# Side-chain replacements in a minibinder against a GNAT family acetyltransferase

The starting design is a helical minibinder of 81 residues, modelled against an acetyltransferase (GNAT) family protein from Bacteroidota. Structures and binding outcomes alike are computed, not measured.

Target sequence: MQLETNRLQIVSFEAELFMPLYQLFCKNETVMQSAFKGRTLTKKEFLDILANDFILNDTDSIGFVCVLDKTTDDFVGFTGLIPCDFLGDKNDLEFGFVLHQEYWGKGFATEIGQFWIDFAKNELQRPRILAAASPKNHASINAIKKLGLTEVKEIASDDRGTRLVFLKEF

Starting design: MTNEEFVQMLATDIYELTGNKADYDSLMSLFESGDAEGLEKFFDDMQEKLSAMEPSDDVEETLGLLKAVRKMVRQMQRRAQ

Backbone model:
């Protein structure tokens, strides 16, 4: 995948991105306290996600991808469309993003989210798109609401606690 | 890191687990020559070998890295056609 937003590049994994991803997942406590299990990952956990959940080719569109600054090529974080079953429909996709803290509060979350909304609607011909966030992750919730998604369900996770599920129908 | 360095990371981890320098040398030689069929056979054989070892964090990490490197190699070959 090699796509762009106004300020960002959205790209599939390349070997150059291994170390930035490793540092984000395994060493960045500030970022990871709000993602996955609320802690940094072990190397084993990271490699499992890289091997199974990241897009490592140019043909797939569902999975995790990397985000770069369009002008500097600096690593920003990762994002993606992921299958979910929050509402019992195995065809549902959620979007998510995990950005390095340097990129927080600058509208990148809404820019990425709008990209996935347009992609899911226009490229993948999906009837709707979902997102989920911890009630404590106010920044993500604000971005999701700005994108026109509305809260439809609260779910409990064994190791993540409560998450709010949001939906936008097309 | 470069694609070669990423492959070398796997080769090193395999060597540490198997104790067999030939596993390292074979992977690096196959990668450098671009031998697609040889690489696929190597990855199949090595996945089987590692899966038969006593489970450990090192074995599981190396299996994950093998899957990631394998996918990268396939994409490189597709691009080169």
């Amino acid at each position: 995948m090699q796509l762009e937003t106004n300020r960002l590049q959205i790209v599939s994994f390349e070997a150059e991105l291994f170390m930035p991803l490793y540092q984000l997942f395994c060493k960045n406590e500030t970022v990871m306290q709000s993602a996955f299990k609320g802690r940094t990952l072990t190397k084993k956990e990271f490699l499992d996600i890289l091997a199974n959940d990241f897009i490592l080719n140019d043909t797939d569109s569902i999975g995790f991808v990397c985000v770069l600054d369009k002008t500097t090529d600096d690593f920003v974080g990762f994002t993606g469309l992921i299958p979910c079953d929050f509402l019992g429909d195995k065809n549902d996709l959620e979007f998510g993003f995990v950005l390095h803290q340097e990129y927080w509060g600058k509208g990148f979350a809404t820019e990425i989210g709008q990209f996935w909304i347009d992609f899911a609607k226009n490229e993948l011909q999906r009837p709707r798109i979902l997102a989920a966030a911890s009630p404590k992750n106010h920044a993500s919730i604000n971005a999701i609401k700005k994108l026109g998604l509305t809260e439809v369900k609260e779910i409990a996770s064994d190791d993540r606690g409560t998450r709010l599920v949001f939906l936008k129908e097309f | 890191m470069t694609n070669e360095e990423f492959v070398q990371m796997l080769a090193t981890d395999i060597y540490e687990l198997t104790g067999n320098k030939a596993d390292y040398d074979s992977l690096m030689s196959l990668f450098e020559s671009g031998d697609a069929e040889g690489l696929e056979k190597f990855f199949d054989d090595m996945q089987e070998k590692l899966s038969a070892m006593e489970p450990s964090d090192d074995v599981e990490e190396t299996l994950g890295l093998l899957k990631a490197v394998r996918k990268m190699v396939r994409q490189m070959q597709r691009r080169a056609q």

The binder's Met1, with Phe6 and Met9 of helix 1, covers a nonpolar patch around target Phe18. Binder helix 4, which carries the interface positions from Glu60 to Arg79, runs from target Lys43 and Lys44, past Leu47 and Ala51, to the acidic Glu14 and Asp58. Each round modifies the best design so far, called the parent.

## Round 1: introducing His65, Arg71 and Gln79

The binder receives histidine in place of Leu65, arginine in place of Lys71 and glutamine in place of Arg79. Leu65 rests on target Leu47, Lys71 hydrogen-bonds to the backbone of target Ala51, and Arg79 forms salt bridges with target Glu14 and Asp58.

By the model, the variant is far less likely to bind, and the parent stays. No reliable pose emerges, so lost nonpolar contact and charge pairing are only possible explanations.

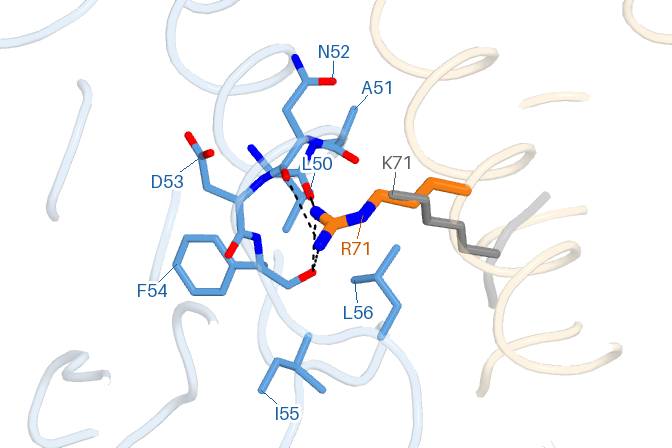
Arginine in place of binder Lys71 near target Ala51 and Leu56, with the old side chain gray, the new one orange and target residues blue. In every panel, a dashed line is a polar contact in that particular model; only those that persist from model to model count as bonds in the text.

## Round 2: introducing Arg1, Met61 and Val71

This round puts arginine in place of Met1, methionine in place of Glu61 and valine in place of Lys71. Met1 touches target Ala15, Phe18 and Met19; Glu61 meets target Lys43, Lys44 and Leu47; Lys71 reaches target Ala51 and Leu56.

The set is predicted to impair binding severely and is dropped. Its placement is uncertain, although valine's side chain cannot supply lysine's hydrogen bond.

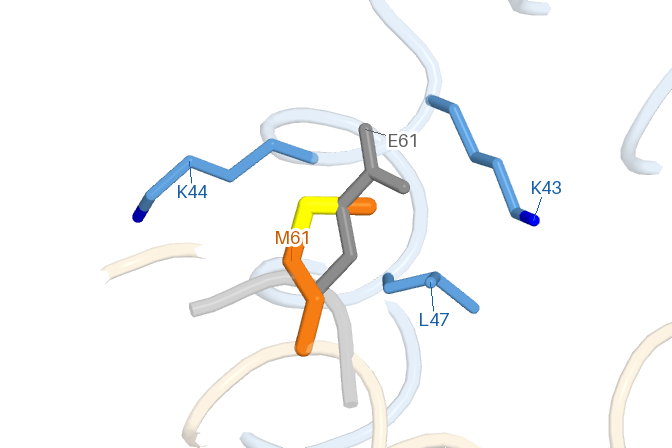
Methionine in place of binder Glu61, beside target Lys43, Lys44 and Leu47.

## Round 3: introducing Leu6, Asn61 and His67

The replacements are leucine in place of Phe6, asparagine in place of Glu61 and histidine in place of Lys67. Phe6 nestles against target Phe13, Ala15 and Phe18, Glu61 adjoins the target's lysine pair, and Lys67 lies on target Ala51.

Affinity is expected to fall sharply, leaving the parent unchanged. The new contacts are unresolved, but losing an aromatic ring or a complementary charge may contribute.

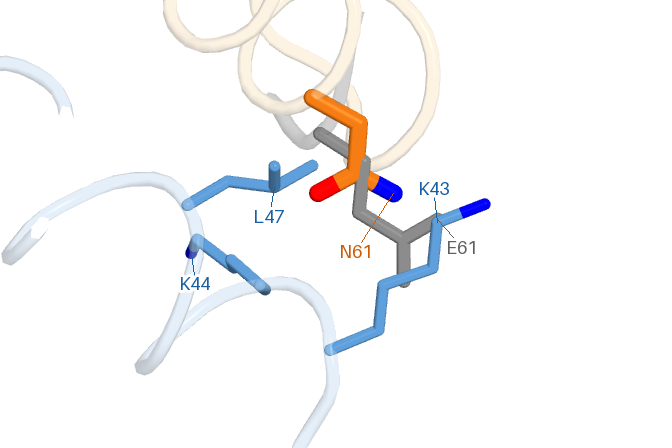
Asparagine in place of binder Glu61, beside target Lys43, Lys44 and Leu47.

## Round 4: introducing Tyr1 and Asp60

The binder takes tyrosine in place of Met1, which covers the nonpolar patch and shares a backbone hydrogen bond with target Glu16, and aspartate in place of Glu60, which touches target Lys44.

The pair is predicted to diminish binding greatly and is discarded. No dependable pose results. A rigid ring may fit worse than flexible methionine, or aspartate may be too short.

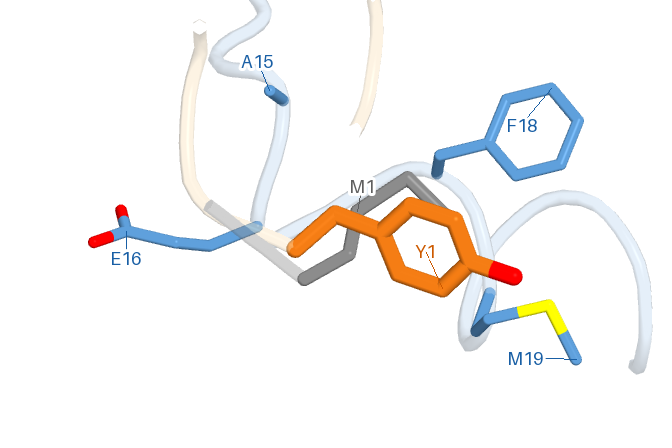
Tyrosine in place of binder Met1, near target Ala15, Glu16, Phe18 and Met19.

## Round 5: introducing His67 and Ile71

Helix 4 receives histidine in place of Lys67 and isoleucine in place of Lys71. Both lysines contact target Ala51.

The model makes binding much less likely, so the parent stands. The variant cannot be placed with confidence; long side chains able to donate hydrogen bonds may suit this stretch better.

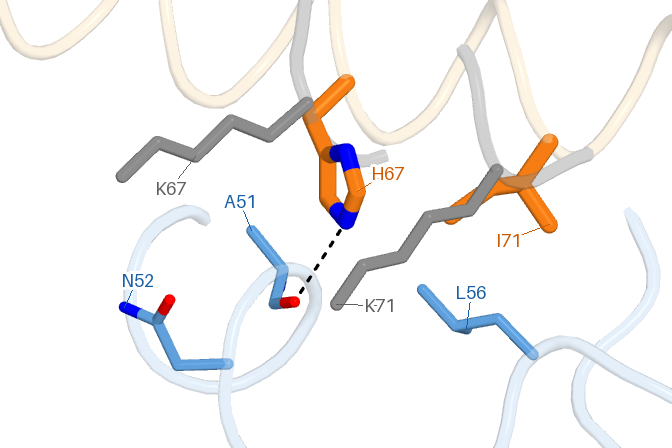
Isoleucine in place of binder Lys71 and histidine in place of Lys67, near target Ala51, Asn52 and Leu56.

## Round 6: introducing Tyr3 and Ile75

This variant has tyrosine in place of Asn3, which grazes target Ala15 from helix 1, and isoleucine in place of Gln75, which touches target Asn57 and hydrogen-bonds to target Asp58.

A large reduction in affinity is expected, and neither is kept. Although the pose is uncertain, isoleucine plausibly leaves a polar site without its hydrogen-bonding partner.

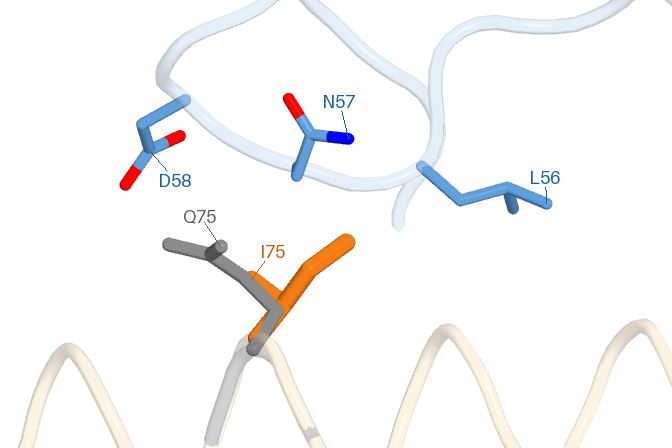
Isoleucine in place of binder Gln75, overlaid on the parent's pose near target Leu56, Asn57 and Asp58.

## Round 7: introducing Arg60, Ala61 and Thr68

Helix 4 takes arginine in place of Glu60, alanine in place of Glu61 and threonine in place of Ala68. Both glutamates contact target Lys44, while Ala68 sits against target Leu50.

Binding is predicted to be strongly impaired, and the parent remains. No trustworthy contacts emerge. Arginine might repel the target's lysines, and branched threonine might crowd a close fit.

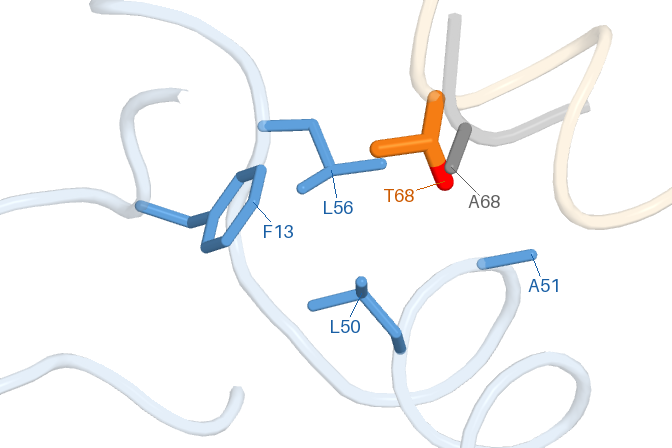
Threonine in place of binder Ala68, among target Phe13, Leu50, Ala51 and Leu56.

## Round 8: introducing Ser65 and Asn78

The round tries serine in place of Leu65, the neighbour of target Leu47, and asparagine in place of Arg78, which only brushes target Asn57 and Thr59.

This variant is far less likely to bind, by the model, and is set aside. It has no settled pose, but small, polar serine would probably cover target Leu47 poorly.

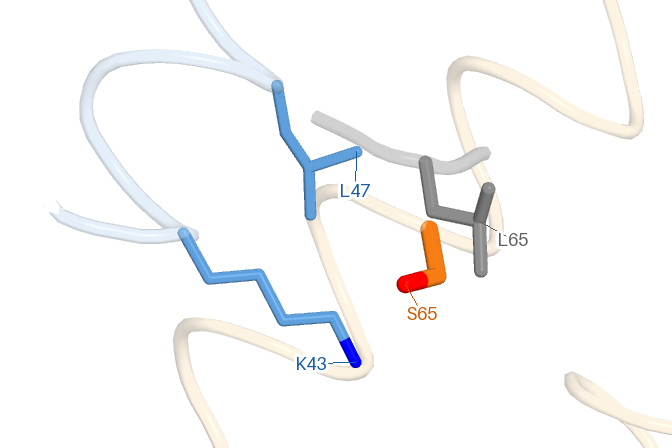
Serine in place of binder Leu65, near target Lys43 and Leu47.

## Round 9: introducing Tyr6 and Glu78

The binder carries tyrosine in place of Phe6, which meets target Phe13 and Phe18, and glutamate in place of Arg78, at the interface rim near target Asn57.

Together they are expected to reduce affinity greatly and are not retained. With the geometry unresolved, a hydroxyl in the nonpolar patch and added negative charge near target Asp58 are both candidate causes.

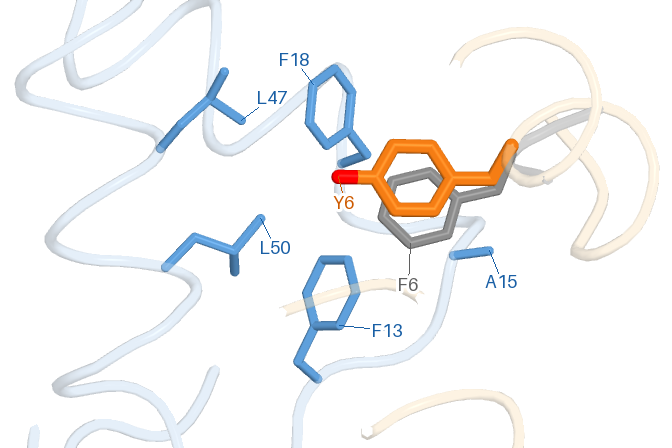
Tyrosine in place of binder Phe6, overlaid on the parent's pose near target Phe13, Phe18 and Leu50.

## Round 10: introducing His72, Arg75 and Asn77

Helix 4 receives histidine in place of Met72, arginine in place of Gln75 and asparagine in place of Gln77. Met72 skims target Ala15, Gln75 hydrogen-bonds to target Asp58, and Gln77 makes no persistent target contact.

The combination is predicted to boost binding greatly and becomes the parent. Arg75 forms salt bridges with target Glu14 and Asp58, hydrogen-bonds to target Ser12 and the Phe13 backbone, and lies against target Asn57. His72 makes only glancing contacts, Asn77 has no lasting ones, and binder Glu61 loses contact with target Leu47. Arginine's reach and charge probably suit this acidic site, although its contribution is not isolated.

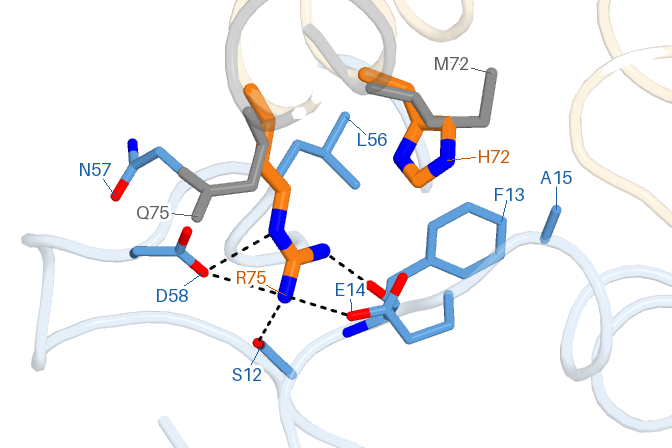
Arginine in place of binder Gln75 and histidine in place of Met72, near target Ser12, Phe13, Glu14 and Asp58.

## Round 11: introducing Val72 and Ser75

The new parent takes valine in place of His72, lightly touching target Phe13 and its neighbours, and serine in place of Arg75, which bridges target Glu14 and Asp58.

The pair is predicted to diminish binding and is dropped. Val72 settles against target Phe13 and Glu61 regains target Leu47, but Ser75 merely grazes target Leu56, and Ala68 loses the parent's contact with target Ala51. The added packing apparently fails to repay the lost polar network.

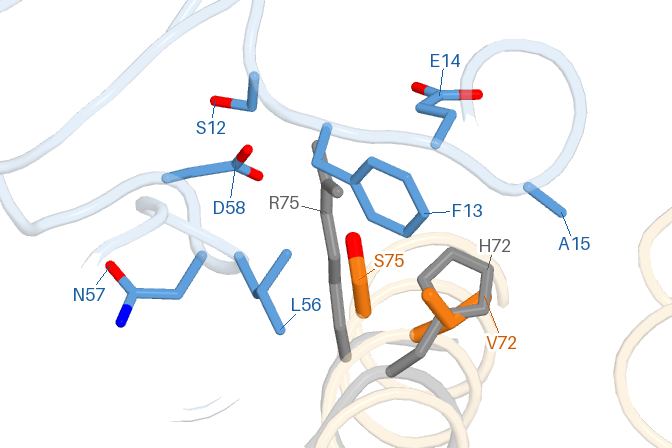
Serine in place of binder Arg75 and valine in place of His72, near target Phe13, Glu14, Leu56 and Asp58.

## Round 12: introducing Trp65 and Met71

This round puts tryptophan in place of Leu65, which lies on target Leu47, and methionine in place of Lys71, which contacts target Ala51 and Leu56.

Expected affinity drops steeply, so the parent is kept. The model finds no convincing pose. Tryptophan may be too bulky, and methionine lacks lysine's hydrogen-bonding amine.

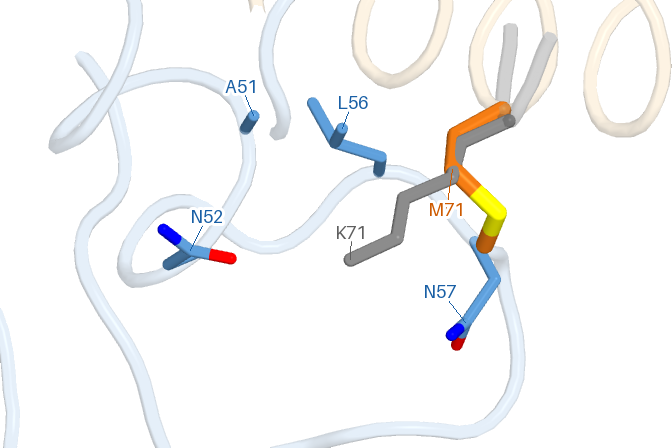
Methionine in place of binder Lys71, near target Ala51, Asn52 and Leu56.

## Round 13: introducing Leu6, Val67 and Tyr72

The replacements are leucine in place of Phe6, valine in place of Lys67 and tyrosine in place of His72. Phe6 occupies the nonpolar patch, His72 borders it, and Lys67 hydrogen-bonds to target Asn52 in this parent.

By the model, binding becomes much less likely, and the variant is discarded. Without reliable contacts, the lost ring, lost hydrogen bond and added bulk all remain possible causes.

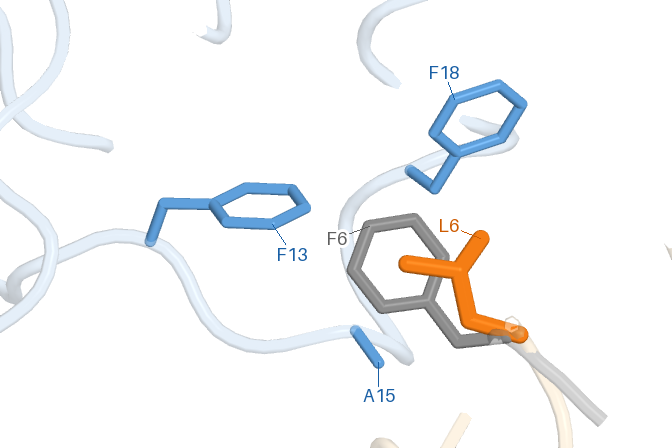
Leucine in place of binder Phe6, near target Phe13, Ala15 and Phe18.

## Round 14: introducing Gln60 and Leu64

Helix 4 takes glutamine in place of Glu60, which forms a salt bridge with target Lys44, and leucine in place of Gly64, which scarcely reaches target Leu47, Asp48 and Ala51.

The pair is expected to enhance affinity greatly and is carried forward. Leu64 lies against target Lys44, Leu47 and Asp48, Gln60 touches target Lys44 without the salt bridge, and Glu61 regains target Leu47. Leucine plausibly fills a gap and steadies the helix, though neither replacement is tested alone.

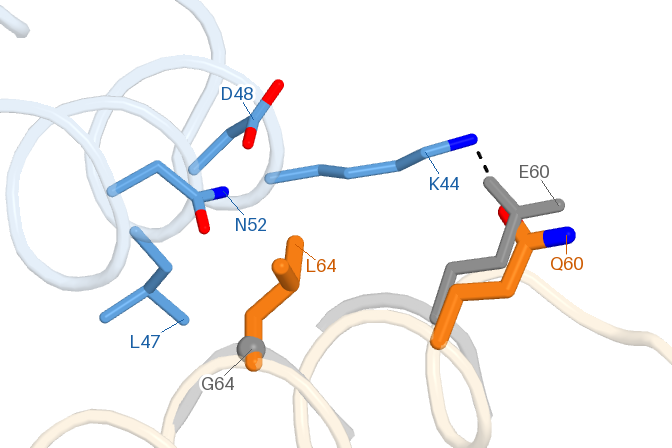
Leucine in place of binder Gly64 and glutamine in place of Glu60, near target Lys44, Leu47 and Asp48.

## Round 15: introducing His1, Tyr6 and Tyr79

The binder receives histidine in place of Met1, tyrosine in place of Phe6 and tyrosine in place of Arg79. Met1 and Phe6 cover target Ala15 and Phe18, while Arg79 pairs with target Glu14 and Asp58.

The set is predicted to impair binding heavily and is not adopted. Its pose is unreliable; more polar groups on the nonpolar patch and lost salt bridges could each matter.

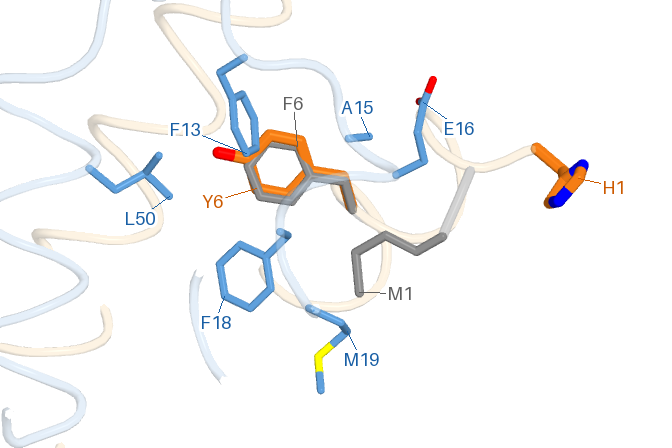
Tyrosine in place of binder Phe6 and histidine in place of Met1, overlaid on the parent's pose near target Phe13, Phe18 and Met19.

## The final design and the target's preferences

The best design comes from round 14. It combines Gln60 and Leu64 with His72, Arg75 and Asn77 from round 10 and is, by the model, far more likely to bind than the starting design, with a confidently predicted interface.

Final design: MTNEEFVQMLATDIYELTGNKADYDSLMSLFESGDAEGLEKFFDDMQEKLSAMEPSDDVQETLLLLKAVRKHVRRMNRRAQ

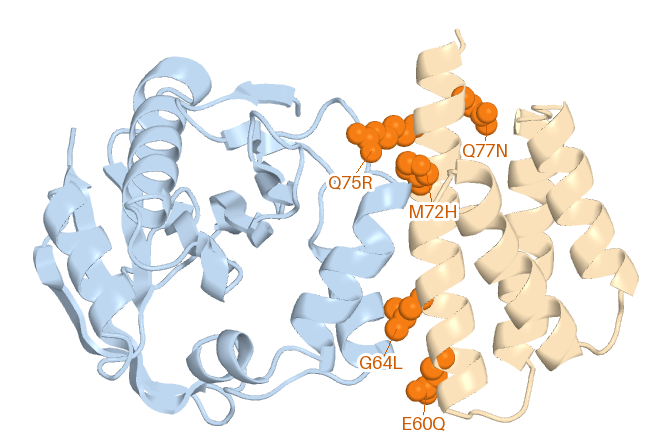
The final complex, with the target pale blue, the binder pale orange and side chains that differ from the start as orange spheres.

The predictions favor long, positively charged side chains at binder positions 75 and 79, facing target Glu14 and Asp58. They favor nonpolar cover elsewhere: binder Met1, Phe6 and Met9 around target Phe18, Leu64 and Leu65 on target Leu47, and small Ala68 against target Leu50. Binder Lys67 and Lys71 supply hydrogen bonds at target Asn52 and Ala51, while Gln60 and Glu61 flank target Lys44, where a salt bridge from position 60 appears dispensable.

The predictions disfavor variants that strip charge or hydrogen bonding from binder positions 71, 75 or 79, or that exchange Met1, Phe6, Glu61, Leu65 or Lys67, even for the similar residues tried. Because every round combines replacements, these preferences are inferences about individual positions.